Our target is the iron-binding protein IscA, from Pseudomonadota: MTVKLTESAAHRVASYLQKRGHGVGLRVGVKKTGCSGYAYQLDYADQVEDGDVVFEDRGVKLIVDNSSLPFVDGTEVDFVKDGLNEAFRFRNPNAKGECGCGESFNV

Our starting design is a 67-residue minibinder: SPRREAMRFFLKFFGLDEDEALNDPAVRARAIRELDAAMRHLGPYLPENNRDDFEFAREVLEAAARQ

Folding the sequences together gives this model.
């Protein structure tokens, strides 16, 4: 199993990194929020670090810390426009309602 | 096995030792609470196979409690 990007997300990452002029890909992770919460985290990455696992999908590197892998393996990152807002979202690739519902990330 | 390795990764992410989670009731209860919290917050974004890994880990810990 791997972490995947939609075509929209891959295009957004590639376009951003080109404009930025540096960076190797998109870092996908999980962080603890408060005492009892968990959330996904997205960042543009400048380097692969020790302990990272690297996936490549649609020409974009997805960098995942090994300890986060069980929480992110199998999910899909999408980039959607919702009115005036644009954001990355995580989704179950097998979900029927392909509307991009889910937690949004502005990176 | 892949599922047992996944359980070890979950516990490591929670900052918990696998042997303590299996043998110490307080650590086991903490591990189960963390698995339930992670599934509640992240589960909607995961395919069924990944959710099965969480359920497997939870059942192993519950089975340890019955011993």
């Amino acid at each position: 199993m791997t972490v995947k990007l939609t075509e929209s997300a891959a295009h957004r990452v590639a376009s951003y990194l080109q404009k930025r002029g540096h960076g190797v890909g998109l870092r996908v992770g999980v962080k603890k929020t408060g005492c009892s919460g968990y959330a996904y985290q997205l960042d543009y990455a400048d380097q692969v670090e020790d302990g990272d696992v690297v996936f490549e999908d649609r020409g974009v590197k997805l960098i995942v810390d090994n300890s986060s892998l069980p929480f992110v393996d199998g999910t899909e990152v999408d980039f959607v426009k919702d009115g005036l807002n644009e954001a990355f979202r995580f989704r179950n690739p097998n979900a029927k309602g392909e509307c991009g519902c889910g937690e949004s990330f502005n990176v | 096995s892949p599922r047992r390795e996944a359980m070890r990764f979950f516990l490591k992410f929670f900052g918990l030792d696998e042997d303590e989670a299996l043998n110490d009731p307080a650590v086991r209860a903490r591990a189960i609470r963390e698995l339930d919290a992670a599934m509640r917050h992240l589960g909607p974004y995961l395919p069924e196979n990944n959710r099965d890994d969480f359920e497997f880990a939870r059942e192993v810990l519950e089975a340890a409690a019955r011993q």

The site centres on two aromatic residues of the target, Y38 on a strand and F71 in a helix, with V30, Y40 and P70 extending the nonpolar surface. The binder covers this patch with helices 1 and 3 and with F54 of helix 4. The loop after helix 3 runs along the target's G74, T75 and N92, and the target also offers two charged side chains, K32 and D73.

Every structure and every effect on binding here is computed rather than measured. Each round edits the best design so far, which we'll call the incumbent, and is judged against it.

Round 1 makes R40→E/P44→D, and predicted affinity falls. In the incumbent, binder R40 in helix 3 only grazes target S36, and P44 in the loop only grazes target N92. The variant cannot be placed reliably, and such light contacts explain little. Added negative charge or the loss of proline's stiffness could be responsible.

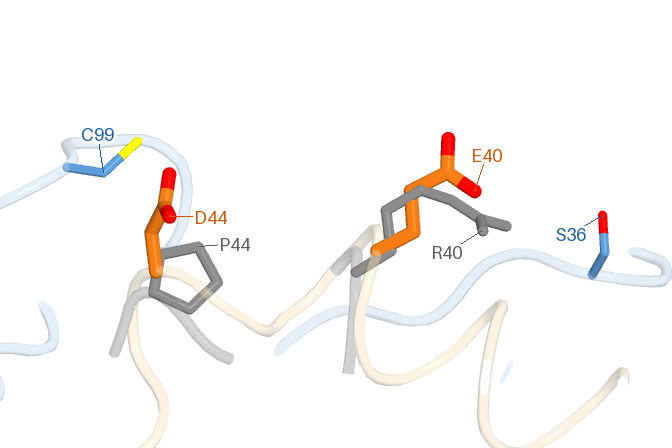
R40→E and P44→D are shown with target S36 and C99, with old side chains in gray, new ones in orange and target residues in blue. The close-ups each come from a single predicted structure, whose polar contacts are dashed; the text follows the consensus of the predictions, so the two can differ.

Round 2, P47→L, gives a far poorer predicted binder. This loop proline rests against the target's G74 and P93, and with leucine no dependable bound arrangement emerges. Proline's ring restricts the backbone, so it may be shaping the loop as well as supplying a compact contact.

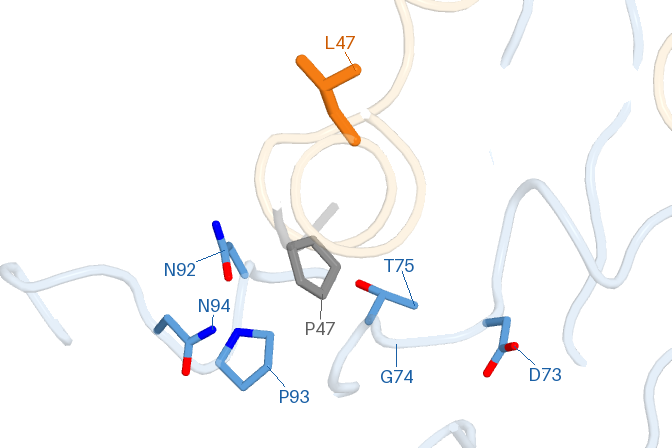
P47→L is laid onto the incumbent's pose, beside target D73 to T75 and N92 to N94.

In round 3 we have F14→V, which underperforms in silico. From helix 1, F14 touches both central aromatics of the target, Y38 and F71. Where valine would sit is uncertain, but it is probably too short to span the pair.

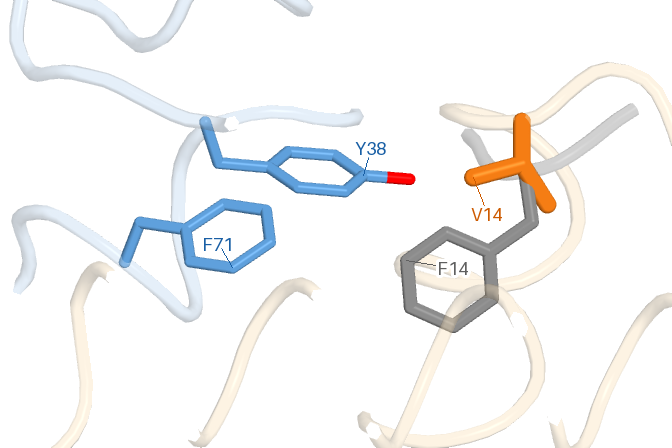
F14→V is shown with target Y38 and F71.

Round 4 brings H41→L/N49→R, and the design is predicted to bind more weakly. Binder H41 in helix 3 lies against target G37 and Y38, whereas N49 in helix 4 has no consistent partner. That makes the loss of histidine's flat, polar ring the likelier cause, though without a trustworthy model or a single edit we cannot separate the two.

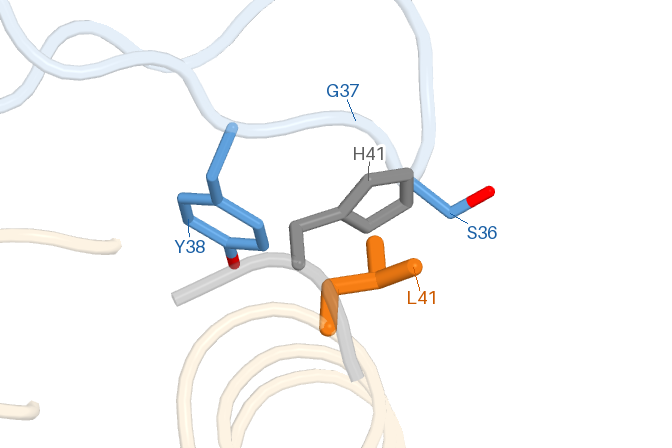
H41→L is shown with target S36, G37 and Y38.

With L46→Q in round 5, predicted affinity falls. This loop leucine hydrogen-bonds to target N92 through its backbone, something glutamine could also do in principle. The variant's placement is unresolved, and that bond alone does not explain the result.

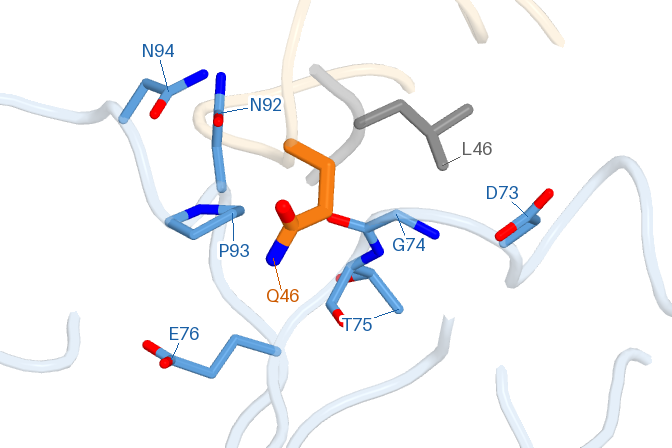
L46→Q is overlaid on the incumbent's pose, with target D73 to E76 and N92 to N94.

Round 6 is L42→I, a poorer predicted binder. From helix 3, L42 reaches into the middle of the site, among target V30, Y38, A39, Y40 and F71. Isoleucine is just as large and nonpolar, yet it yields no reliable complex. It branches closer to the backbone, which suggests that this spot is sensitive to shape.

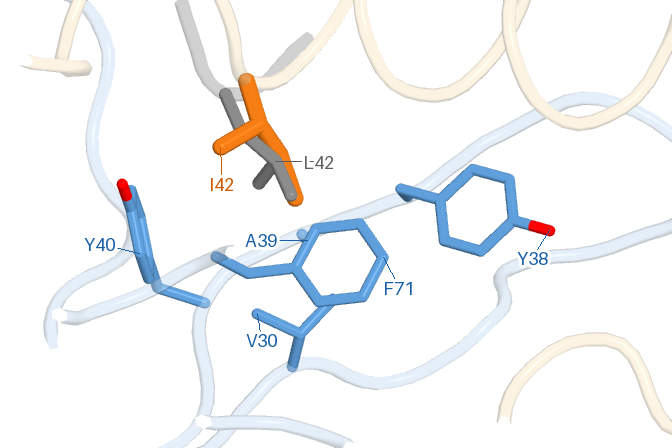
L42→I is shown among target V30, Y38, A39, Y40 and F71.

Round 7 pairs F13→L/F54→I, and predicted affinity falls sharply. Binder F13 in helix 1 covers target V30, Y38, S67 and F71, while binder F54 meets that same F71 from helix 4. The new contacts cannot be assigned. Removing both rings plausibly leaves the nonpolar patch poorly covered, but each edit's share is unknown.

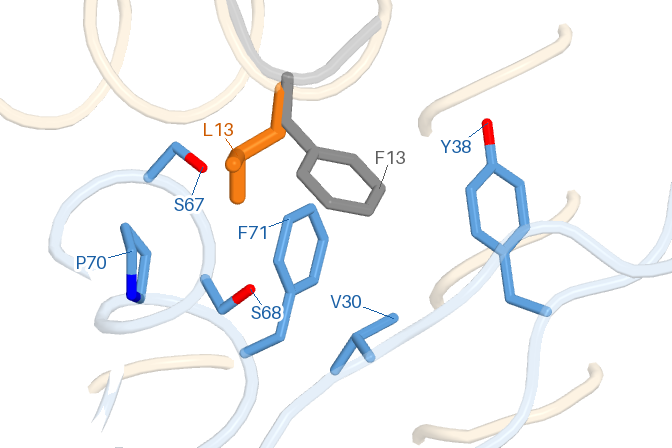
F13→L is laid onto the incumbent's pose, near target V30, Y38, S67, P70 and F71.

In round 8, L42→V/F54→A underperforms in silico. Both original side chains touch target F71, and both replacements are smaller. The modelling does not settle on a bound position, so gaps around that ring are a reasonable guess and no more.

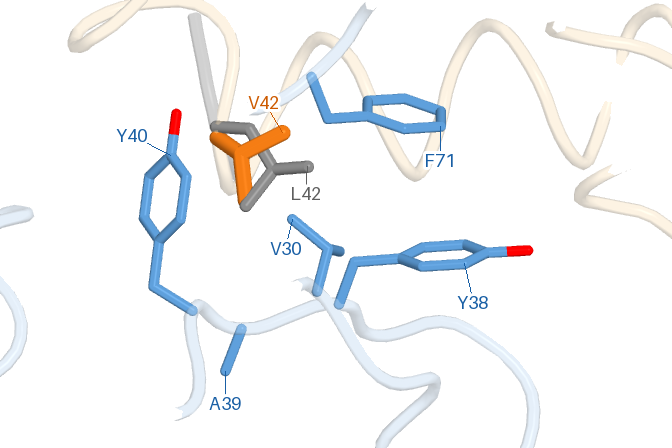
L42→V is shown with target V30, Y38, A39, Y40 and F71.

Round 9, A38→S/L42→F, is predicted to bind more weakly. The binder's A38 sits against the target's Y38 and F71, one helical turn from binder L42. Serine adds polarity and phenylalanine adds bulk, and either could upset a close fit, though the variant has no dependable placement. Our incumbent is still the starting design.

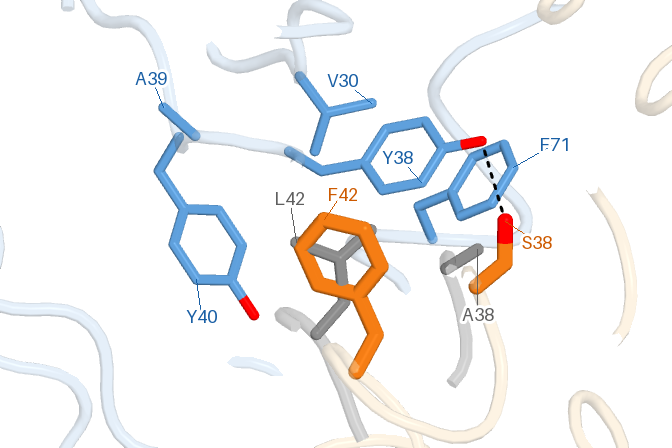
A38→S and L42→F are shown with target V30, Y38, A39, Y40 and F71.

Round 10 makes L46→S, and the result is a far poorer predicted binder. We cannot tell whether the backbone bond to target N92 survives, because the complex is too uncertain. Glutamine and serine are both polar and both lose ground, so the loop seems to benefit from leucine's nonpolar bulk.

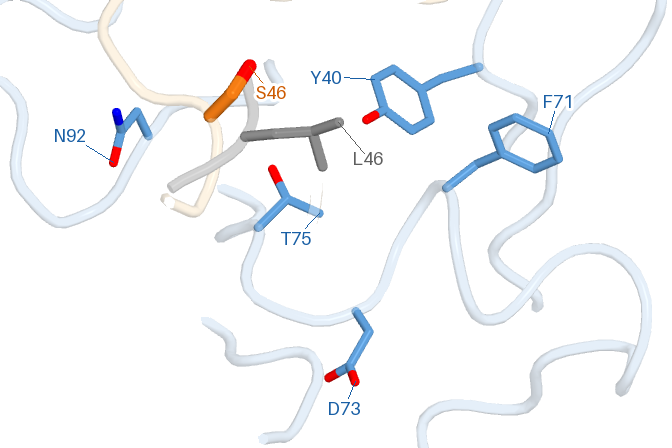
L46→S is overlaid on the incumbent's pose, with target Y40, F71, D73, T75 and N92.

Round 11 makes F10→M/N50→R, and predicted affinity rises sharply. In helix 1, methionine keeps phenylalanine's contacts with target P70 and F71. In helix 4, asparagine's hydrogen bond to the backbone of target D73 gives way to an arginine that lies against D73 and forms a salt bridge with it. Meanwhile, binder L46 gains contact with target F71, and binder P47 loses target P93. The charge pair is an attractive explanation, but the flexible methionine may contribute too, and neither is tested alone. Both edits pass into the new incumbent.

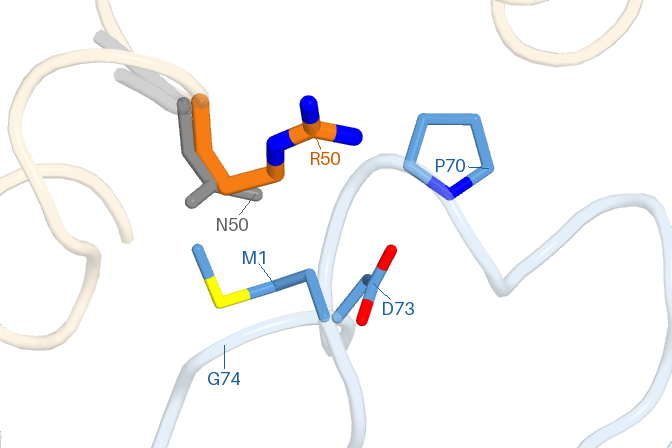
N50→R is shown with target M1, P70, D73 and G74.

Round 12, N49→E, outperforms that incumbent in silico and is carried forward. Where asparagine only brushes target M1, the longer glutamate settles against it, and binder R50 now reaches M1 as well. This extra packing at the edge may account for the gain, which comes even though binder R30 now lies near target K32, another positive charge.

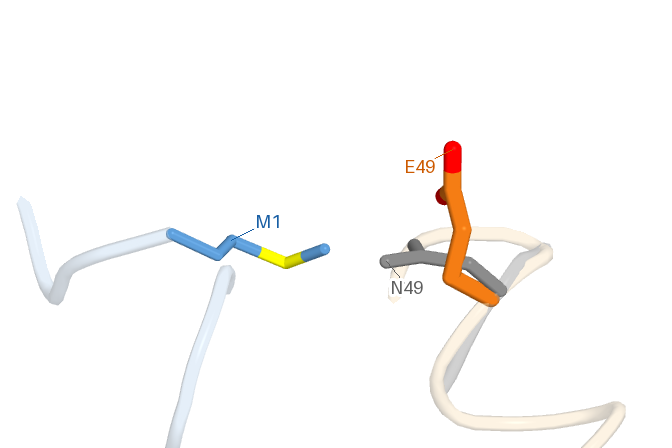
N49→E is shown beside target M1.

In round 13 the edit is E34→L, and the design is predicted to bind far more weakly. From helix 3, E34 forms a salt bridge with target K32 and a hydrogen bond to target Y38. Leucine can make neither and scarcely reaches the tyrosine, and binder Y45 also loses contact with target R91. This side of the site appears to need a polar, negatively charged partner.

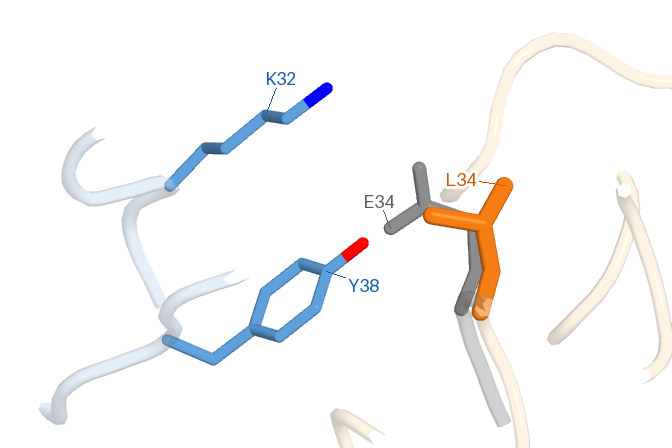
E34→L is shown with target K32 and Y38.

With A38→G in round 14, predicted affinity falls. Alanine's methyl group fits against target Y38 and F71, while glycine retains only a glancing contact with the tyrosine. Glycine also tends to loosen helices, so both packing and the stability of helix 3 may suffer.

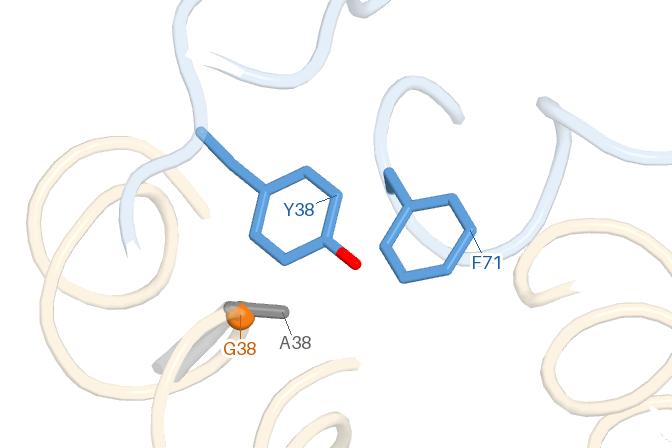
A38→G is shown with target Y38 and F71.

Round 15, A6→F, underperforms in silico by a wide margin. Alanine in helix 1 hardly touches target P70, and phenylalanine does press against it. However, binder M10 loses its own contact with that proline, and binder Y45 loses both its backbone hydrogen bond to target T75 and its contact with target R91. The large ring seems to gain a local contact by disturbing how the rest of the binder sits.

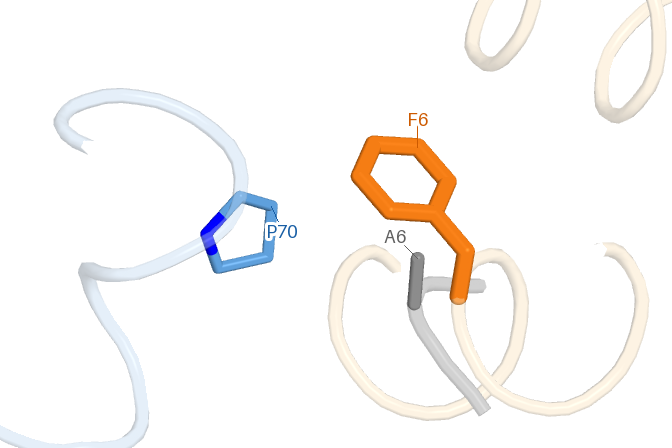
A6→F is shown beside target P70.

Round 16 is F13→Y, and predicted affinity is essentially unchanged. Tyrosine preserves the packing against target V30, Y38, S67 and F71 and adds a hydrogen bond to the backbone of V30. Perhaps that bond only repays the cost of taking the hydroxyl out of water. The incumbent keeps phenylalanine.

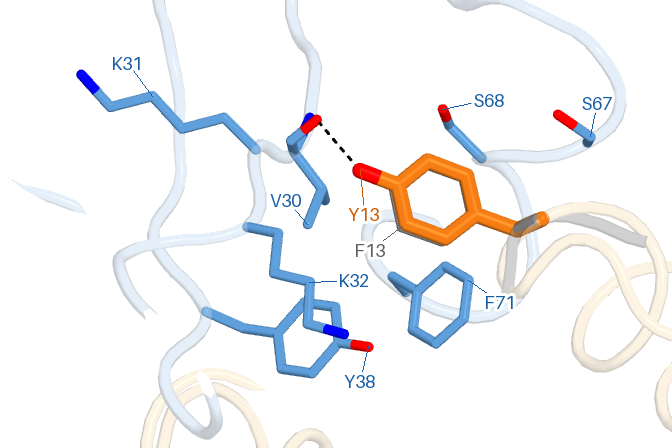
F13→Y is shown with target V30 to K32, Y38, S67, S68 and F71.

Round 17 makes F9→L, a better predicted binder that becomes the incumbent. At this position in helix 1, both side chains lie against target N66, S67 and P70, so the contacts do not explain the gain. The smaller leucine may simply fit the surface of the target helix more comfortably.

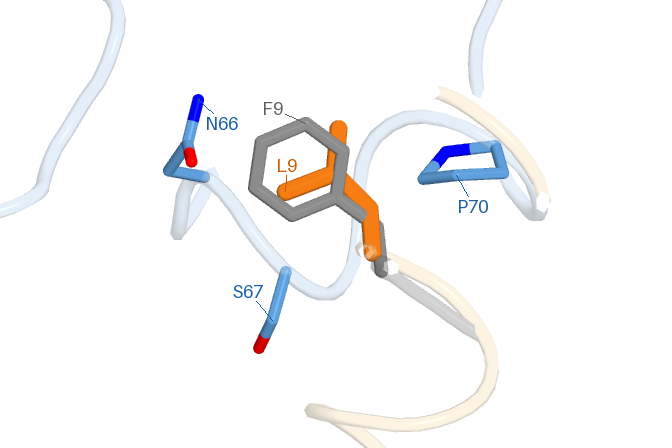
F9→L is shown with target N66, S67 and P70.

The best design of the series carries F9→L/F10→M/N49→E/N50→R and is predicted to bind far more tightly than the start: SPRREAMRLMLKFFGLDEDEALNDPAVRARAIRELDAAMRHLGPYLPEERRDDFEFAREVLEAAARQ

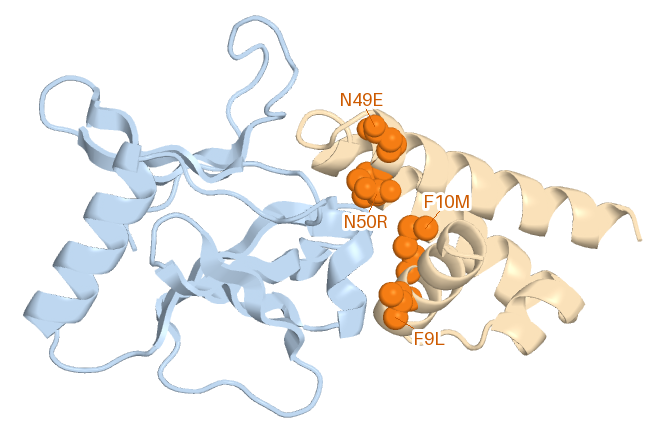
The whole final complex is shown with the target in pale blue, the binder in pale orange and the side chains that differ from the start as orange spheres.

So what does this target want from a binder? The predictions favor a closely fitted nonpolar cover over the target's Y38 and F71. On the binder, that means leucine at 42, alanine at 38 and aromatic rings at 13 and 14, with tyrosine about as good as phenylalanine at 13. Binder F54 belongs to this cover too, although it is never changed alone. Around target P70, the favored binder residues are leucine at 9 and a small alanine at 6, with methionine at 10 supported only in company with arginine at 50.

At the rim, the predictions favor complementary charges, with binder E34 facing target K32 and binder R50 facing target D73, while binder E49 rests on target M1. In the binder's loop they favor leucine at 46 and proline at 47. The neighbouring Y45 lies against target Y40, F90 and R91 in the model, but no round tests it.

The changes to avoid, by these same predictions, are shrinking or reshaping the binder's central side chains, making position 46 polar, giving up the proline at 47, trading the glutamate at 34 for a nonpolar residue, and adding bulk at 6. An added contact is no guarantee of a better predicted binder, so always check what it does to the rest of the interface.